# A nanobody interface on a Prauserella anti-sigma factor antagonist

## The starting interface

The target is an anti-sigma factor antagonist from Prauserella, possibly one domain of the full protein. Proteins of this family help control bacterial transcription by binding anti-sigma factors. The binder is a nanobody, a single antibody domain that reaches its target mainly through three loops, CDR1, CDR2 and CDR3. Both chains are numbered sequentially from their first residue, so the nanobody positions do not follow an antibody numbering scheme.

Target sequence: MTLAAGDDGCVLATVVGELDAATAPALDAEIRALPAGETTALVLDLTRVGFCAAAGISTLLDLLEHTNSMGASLALVADSTPVIRPLELLGLADRFTMFPSRSAALASLGTAPAGS

Starting nanobody sequence: QVQLVESGGGLVQAGGSLRLSCAASGSISGVLSVGWYRQAPGKQRELVATIRSDGIINYADSVKGRFTISRDNAKNTVYLQMNSLKPEDTAVYYCRHLLREGRYNLPYWGQGTQVTVSS

Modelled complex:
Amino acid sequence: MTLAAGDDGCVLATVVGELDAATAPALDAEIRALPAGETTALVLDLTRVGFCAAAGISTLLDLLEHTNSMGASLALVADSTPVIRPLELLGLADRFTMFPSRSAALASLGTAPAGS
Amino acid sequence: QVQLVESGGGLVQAGGSLRLSCAASGSISGVLSVGWYRQAPGKQRELVATIRSDGIINYADSVKGRFTISRDNAKNTVYLQMNSLKPEDTAVYYCRHLLREGRYNLPYWGQGTQVTVSS
Repeated sequence: MTLAAGDDGCVLATVVGELDAATAPALDAEIRALPAGETTALVLDLTRVGFCAAAGISTLLDLLEHTNSMGASLALVADSTPVIRPLELLGLADRFTMFPSRSAALASLGTAPAGS
Repeated sequence: QVQLVESGGGLVQAGGSLRLSCAASGSISGVLSVGWYRQAPGKQRELVATIRSDGIINYADSVKGRFTISRDNAKNTVYLQMNSLKPEDTAVYYCRHLLREGRYNLPYWGQGTQVTVSS
């Protein structure tokens, strides 16, 4: 897992490998350490996640609640069955903003309303 | 393509009320949630209220008890009733719809409507 902070309040977190009980706590801790007054958006790039366990799903829900409480947007970048499928099976996929690519997510979050 | 048009903003004295409307048109099948966000000058855009497609409603703590979100599915319109307005509610209010598009859930935003609350 790697974390890269943008300069406009948008934070990009890249998760590689597994999102489970062993890896999710570090992600959670890093996200909760972000300055609420300066963070406008969190983009979680999960396209390189090969496995997402129940602990990973729970962490995603907790992070959604946390970003909402701090007034920030949360978006997932997910194009893989290992993340989308478990969310769908649990009836939770609909709770998340989901983009096919980090560039699409950043374009959406870095601008005002979509469209012209 | 979905289009969202907000209305109902304006200038109001503290303690007053406004009702915002957001009419959706175009390709609106697959709506997962509808909601309102706001952005005050020099501040981040923040969540105000949402209604999920399963009927669950969420409010930011700062507006609970004062604001009420509702929807009229027949008119594809979402409302935000704002009561007991305070100067800190001054912001541009944006309507947002989250739509399922294939495997992705994409946000669509309106143009925003200004709400100004004078003391």

Structures and outcomes alike are computed: each effect described here comes from a structure prediction model's own judgement of the interface, and no experiment has confirmed any of it.

In the starting model, CDR3 does most of the work. It lies along a target loop running from F96 to P100, a stretch rich in hydrophobic surface. Binder residues L98, Y104, L106 and P107 rest against this loop, while N105 is hydrogen-bonded to it. The side chain of N105 reaches the backbone of target A93 and F96, and its own backbone pairs with that of M98. Beside the loop, the target presents two charged helix residues, D94 and R95. Binder R100 forms a salt bridge with D94, and L32 in CDR1 touches the same aspartate. Binder R52 in CDR2 lies against R95, placing two positive charges close together. At the edges, framework residues Q44 and L47 contact target T40 and N68.

## CDR3 along the F96 to P100 loop

The first variant changes the hydrogen-bonding asparagine of CDR3 to leucine, N105->L. Carrying this replacement, the binder is predicted to form a weaker interaction with the target than the starting design does, and the starting design stays as the current lead. N105 holds the backbone of target A93 and F96 through its side chain. Leucine is similar in size but has no polar group, so a likely reason is that those hydrogen bonds cannot be remade. The model does not settle on a reliable placement for this variant, so its new contacts cannot be read.

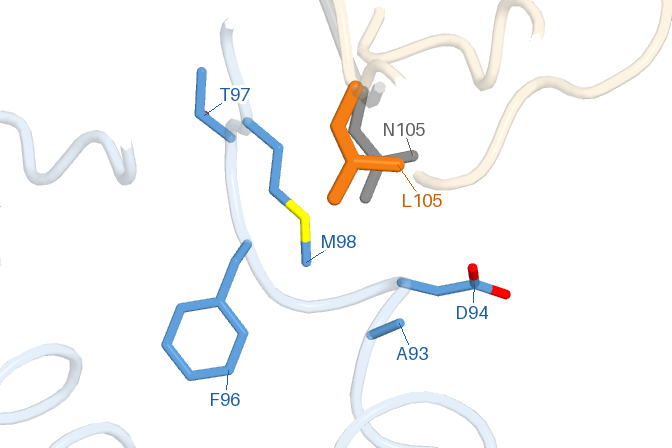
Close-up of N105->L laid onto the earlier design's pose, with the old side chain in gray, the new one in orange and target residues A93, D94, F96, T97 and M98 in blue. Throughout, dashed lines are the polar contacts of just the one model drawn; some don't hold up in repeat predictions, and the text doesn't count them.

The next variant replaces the proline near the end of CDR3 with glycine, P107->G. Taken on its own, this replacement appears strongly to disfavor binding in the prediction, and the current lead is unchanged. P107 sits against target T97 and F99. Glycine has no side chain to cover them and makes the loop more flexible, which plausibly accounts for the large drop, although the variant's pose is too uncertain to show what replaces the contact.

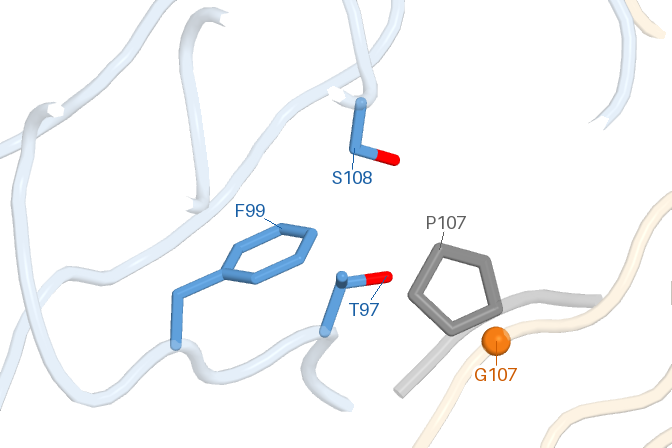
Close-up of P107->G laid onto the earlier design's pose, with target residues T97, F99 and S108.

Position 105 returns with a polar side chain, N105->H. If this replacement is made, predicted binding to the target is likely to be poorer, so asparagine is kept. Histidine can form hydrogen bonds, yet it is bulkier than asparagine and carries a ring in place of the amide. The inference is that polarity alone does not satisfy the backbone of A93 and F96. Here too the modelled placement is unreliable.

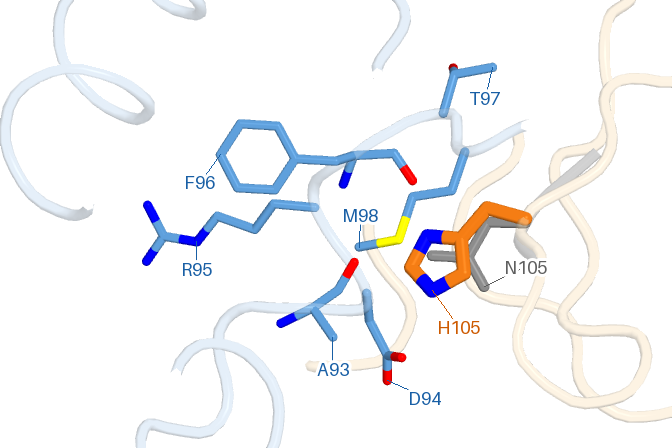
Close-up of N105->H laid onto the earlier design's pose, with target residues A93, D94, R95, F96, T97 and M98.

At the start of CDR3, one hydrophobic residue is exchanged for another of the same size, L98->I. The predicted change in binding is a decrease, and the starting design remains the current lead. L98 rests on target T97. Isoleucine is equally greasy but branches closer to the backbone, so a difference in shape may matter. The contacts do not demonstrate this, because the variant has no dependable pose.

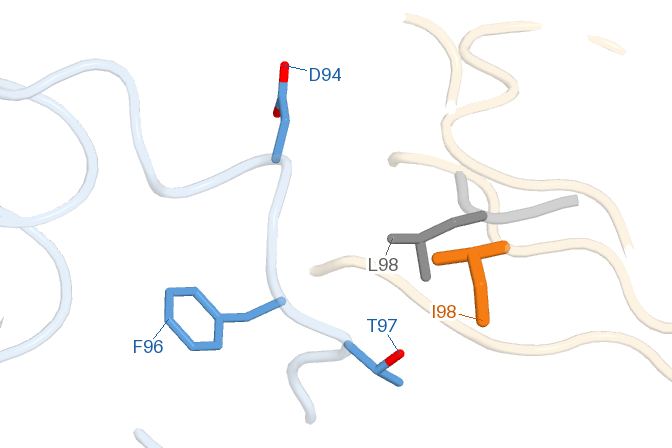
Close-up of L98->I, with target residues D94, F96 and T97.

Two positions earlier, an arginine becomes an aromatic residue, R96->Y. With this replacement installed, the model expects an inferior binder, and the current lead keeps its arginine. R96 makes only slight contact with target T97, so little at the interface is visibly at stake. The known contacts do not explain the loss, and the uncertain pose of the variant offers no further clue.

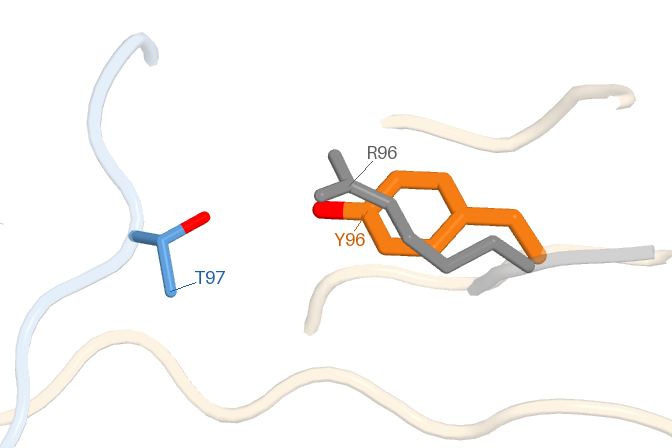
Close-up of R96->Y laid onto the earlier design's pose, with target residue T97.

The next variant alters the large aromatic residue of CDR3, Y104->P. Carrying it, the binder is predicted to form a far weaker interaction than the current lead, which stands. Y104 spreads over target M98, F99 and P100 and hydrogen-bonds to D79. Proline is smaller, is not aromatic and lacks the hydroxyl group, so it probably cannot supply either contribution. The model gives no trustworthy pose from which to check.

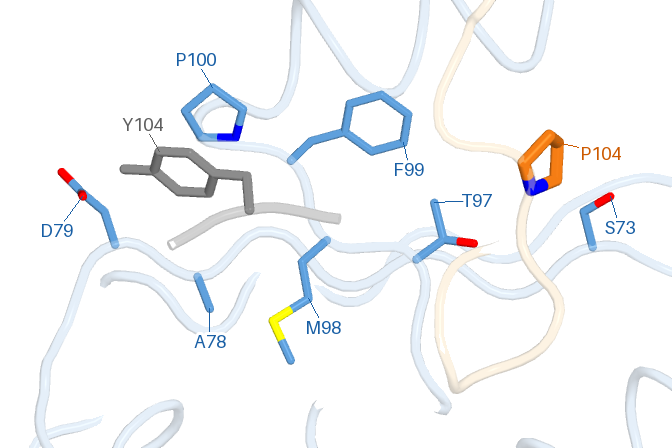
Close-up of Y104->P laid onto the earlier design's pose, with target residues S73, A78, D79, T97, M98, F99 and P100.

Two CDR3 positions then change at once, L98->K/Y104->D. Taken together, the pair appears strongly to disfavor binding in the prediction, and neither replacement is carried forward. L98 covers T97, and Y104 covers the hydrophobic stretch from M98 to P100. Both new side chains are charged, and a likely problem is that charge suits this greasy surface poorly. The variant does not show how much of the loss belongs to each replacement, and its placement is not reliable.

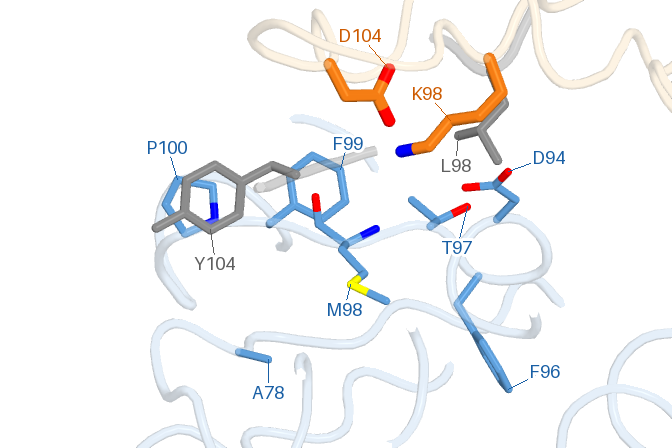
Close-up of L98->K/Y104->D laid onto the earlier design's pose, with target residues A78, D94, F96, T97, M98, F99 and P100.

The proline at 107 is now exchanged for a small polar residue, P107->T. If this replacement is made, predicted binding is likely to be much poorer, so the proline stays. Threonine is close to proline in size, but it brings a hydroxyl group and loses the rigid ring. Since glycine fares badly here as well, the inference is that T97 and F99 favor proline's compact hydrophobic ring. No confident contacts are available for the variant.

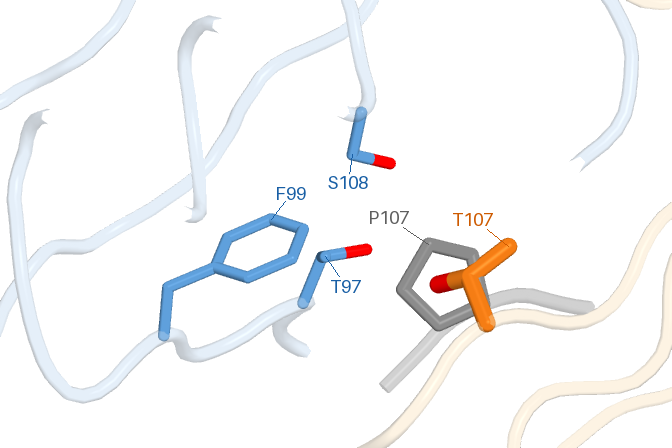
Close-up of P107->T laid onto the earlier design's pose, with target residues T97, F99 and S108.

## CDR2 facing R95

Attention moves to CDR2, where an arginine is replaced by tyrosine, R52->Y. The predicted change in binding is an increase, and this variant becomes the current lead. R52 lies against target R95, like charge beside like charge. Y52 still rests on R95 but is uncharged, so relief of that repulsion is a plausible reason. In the new model, binder D54 also forms a salt bridge with R95, and D61 makes a backbone hydrogen bond with S69. The hydrogen bond from Y104 to D79 is lost.

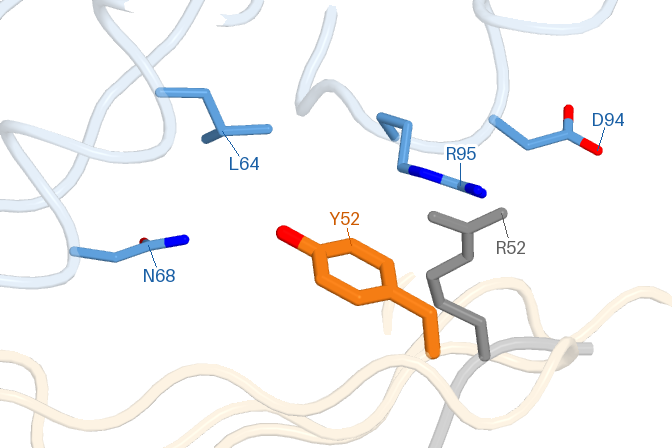
Close-up of R52->Y, with target residues L64, N68, D94 and R95.

## The hydrophobic loop and the CDR2 pocket

Back in CDR3, a leucine gives way to a larger aromatic residue, L106->F. With this replacement installed, the model expects an inferior binder, and the current lead keeps L106. The leucine rests on target F99. Phenylalanine touches F99 and also P100, while Y104 gains contact with I84. The contacts therefore grow although the prediction worsens, and they do not explain the result.

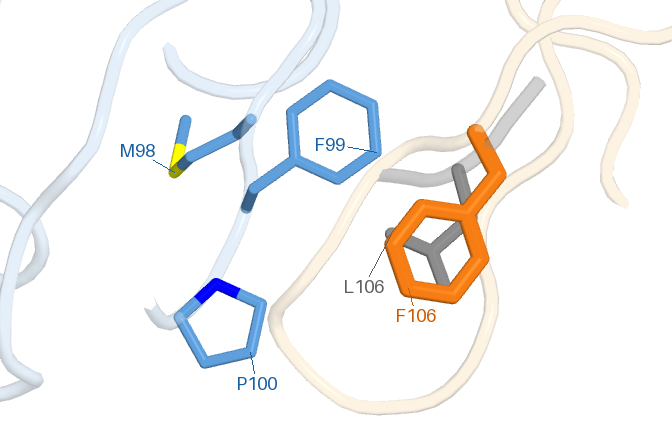
Close-up of L106->F, with target residues M98, F99 and P100.

In CDR2, the newly carried tyrosine is cut back to alanine, Y52->A. Carrying this replacement, the binder is predicted to form a far weaker interaction than the current lead, so Y52 stays. Y52 lies over target R95, whereas A52 has no lasting contact with the target. Alanine removes the positive charge of the original arginine just as tyrosine does, so losing the charge is evidently not enough. The aromatic bulk itself seems to matter.

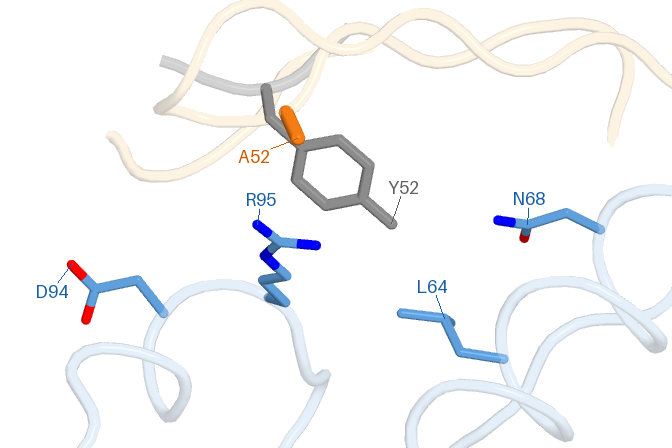
Close-up of Y52->A, with target residues L64, N68, D94 and R95.

Position 105 receives the largest side chain, N105->W. Taken on its own, this replacement appears strongly to disfavor binding in the prediction, and N105 is retained. The asparagine side chain still bonds to the backbone of A93 and F96. Tryptophan is much larger and has no amide, so it probably fits badly where a small polar group is held. The variant's own pose remains uncertain.

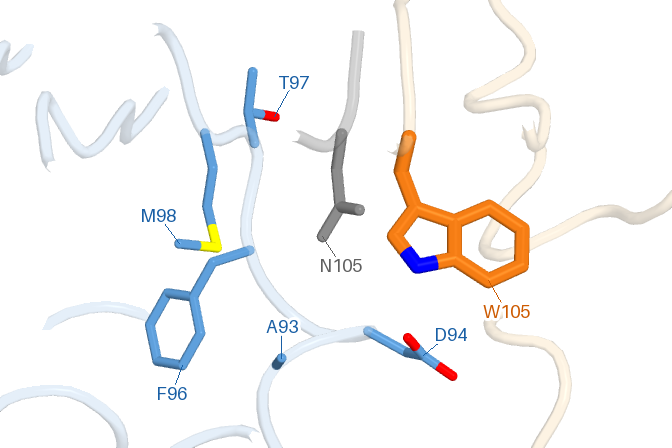
Close-up of N105->W laid onto the earlier design's pose, with target residues A93, D94, F96, T97 and M98.

The following variant makes two replacements, one in CDR2 and one in CDR3, N58->G/Y104->W. If both are made, predicted binding is likely to be better, and the pair is carried forward in the new current lead. N58 rests on target N68 and hydrogen-bonds to it; G58 keeps only a slight touch. Y104 covers D79, M98, F99 and P100, and W104 covers these while also reaching A78 and I84. Elsewhere, binder I56 gains contact with R95, and R96 loses a hydrogen bond to T97. The broader aromatic surface of tryptophan may help, but the two changes come together, so the gain cannot be assigned to either.

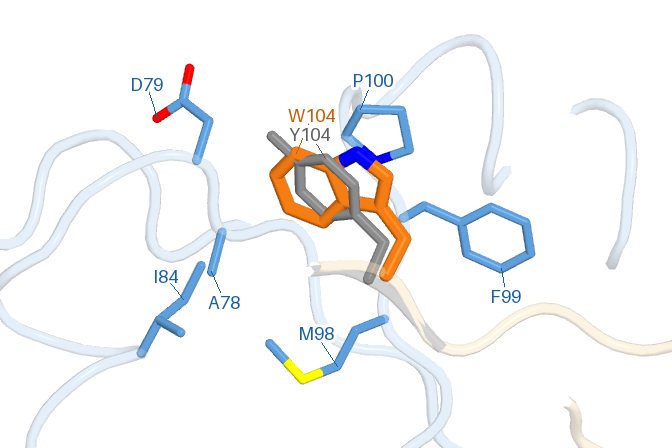
Close-up of Y104->W, with target residues A78, D79, I84, M98, F99 and P100.

## Charge and size around D94 and R95

The arginine that pairs with D94 is replaced by an uncharged residue, R100->L. The predicted change in binding is a large decrease, and the current lead keeps its arginine. R100 forms a salt bridge with target D94. Leucine cannot, and L100 holds no stable contact with the target. Loss of the charge pair is the likely reason, and a new hydrogen bond from Q44 to the backbone of D8 does not make up for it.

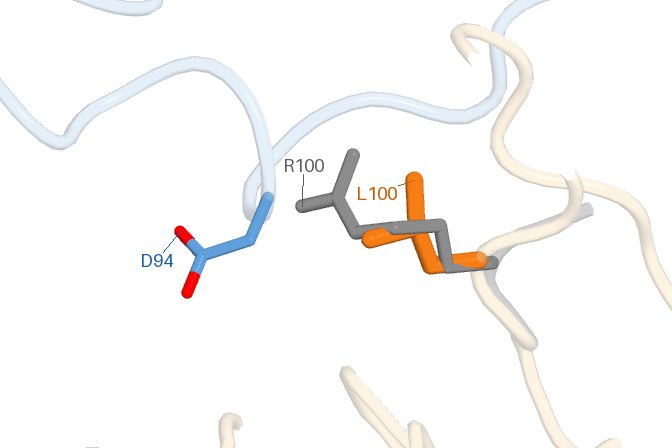
Close-up of R100->L, with target residue D94.

The same position then takes the opposite charge, R100->E. With this replacement installed, the model expects a much inferior binder, and R100 is kept once more. Glutamate would set a negative charge near the negative D94, so repulsion probably takes the place of attraction. The variant's placement is too uncertain to show where E100 goes.

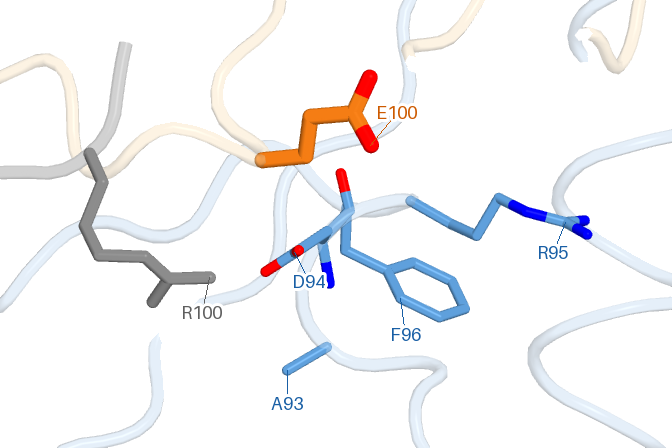
Close-up of R100->E laid onto the earlier design's pose, with target residues A93, D94, R95 and F96.

CDR2 position 52 changes from tyrosine to a small polar residue, Y52->N. Carrying this replacement, the binder is predicted to form a far weaker interaction than the current lead, and Y52 remains. In the lead, Y52 rests on target L64 and R95 and hydrogen-bonds to N68. Asparagine is polar but much smaller and not aromatic, so it probably cannot cover the same surface. Its pose is not reliably predicted.

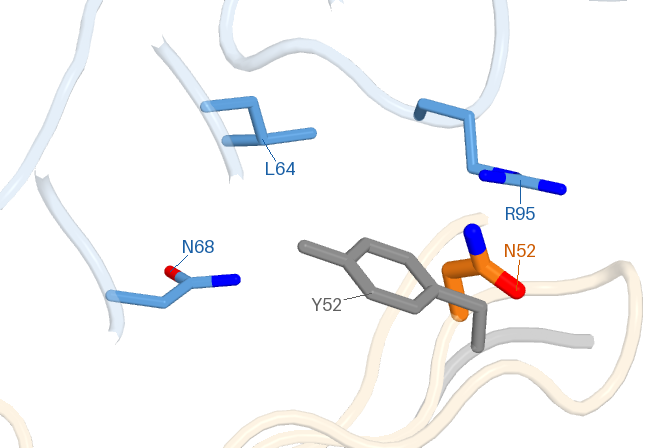
Close-up of Y52->N laid onto the earlier design's pose, with target residues L64, N68 and R95.

In CDR1, a leucine is trimmed to alanine, L32->A. Taken on its own, this replacement appears to favor binding in the prediction, and the variant becomes the current lead. Both L32 and A32 touch target D94, so the direct contact survives with less greasy bulk beside a charged residue. Around it, S53 gains a hydrogen bond to D94, and R103 gains contact with I84 and a salt bridge with E88. W104 gives up its contacts with the side chains of A78 and D79, and N105 rests less closely on M98. A plausible reading is that the smaller side chain leaves room for the polar contacts.

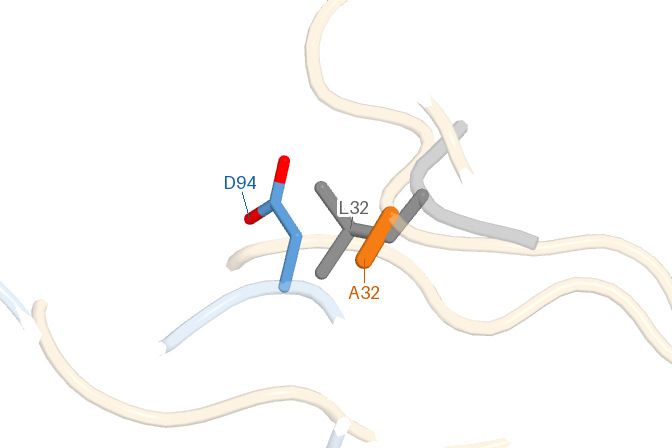
Close-up of L32->A, with target residue D94.

## The final interface

The L32->A variant is the overall best. It combines L32->A, R52->Y, N58->G and Y104->W, and it is predicted to bind far better than the starting design, with a confidently modelled interface.

Final nanobody sequence: QVQLVESGGGLVQAGGSLRLSCAASGSISGVASVGWYRQAPGKQRELVATIYSDGIIGYADSVKGRFTISRDNAKNTVYLQMNSLKPEDTAVYYCRHLLREGRWNLPYWGQGTQVTVSS

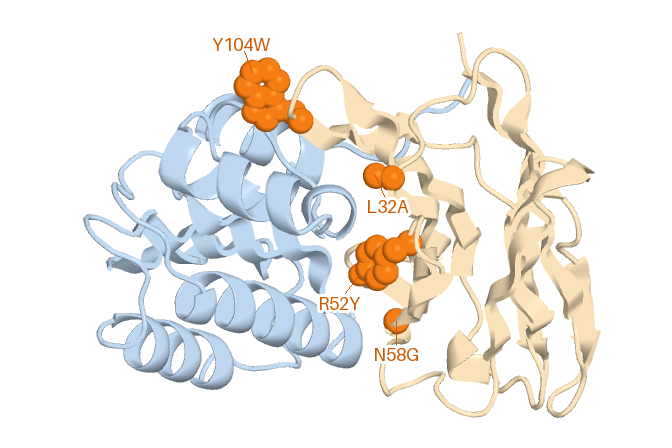
The whole final complex, with the target in pale blue, the binder in pale orange and the side chains that differ from the start as orange spheres.

## What this target wants from a binder

The predictions favor a CDR3 that meets the loop from F96 to P100 with hydrophobic and aromatic side chains. Position 104 calls for a large aromatic residue: proline is strongly disfavored, and aspartate fails in a pair. Tryptophan appears in the best design, but whether it beats tyrosine remains open, because it arrived together with N58->G. Position 107 favors proline over both glycine and threonine. Positions 98 and 106 favor leucine, and neither a change of shape nor added bulk helps in the variants seen here.

Asparagine is favored at 105, where its side chain holds the backbone of A93 and F96. Leucine, histidine and tryptophan all lose ground there, so neither size nor polarity alone is enough.

Charge should complement the target. Position 100 needs a positive side chain for D94, and both a neutral and a negative replacement are strongly disfavored. Near R95, position 52 favors tyrosine over arginine, alanine and asparagine, which points to an uncharged aromatic residue with real bulk. D54 supplies the negative partner for R95 in the final model, and R103 pairs with E88, although neither position was varied. Position 32, beside D94, favors a small residue over leucine.

What to avoid, then, is like charge facing D94 or R95, charged side chains on the hydrophobic loop, and small residues where an aromatic one covers the surface. Contact alone is an imperfect guide: L106->F touches more of the target and is still predicted to be worse, while R96->Y loses ground for no visible reason.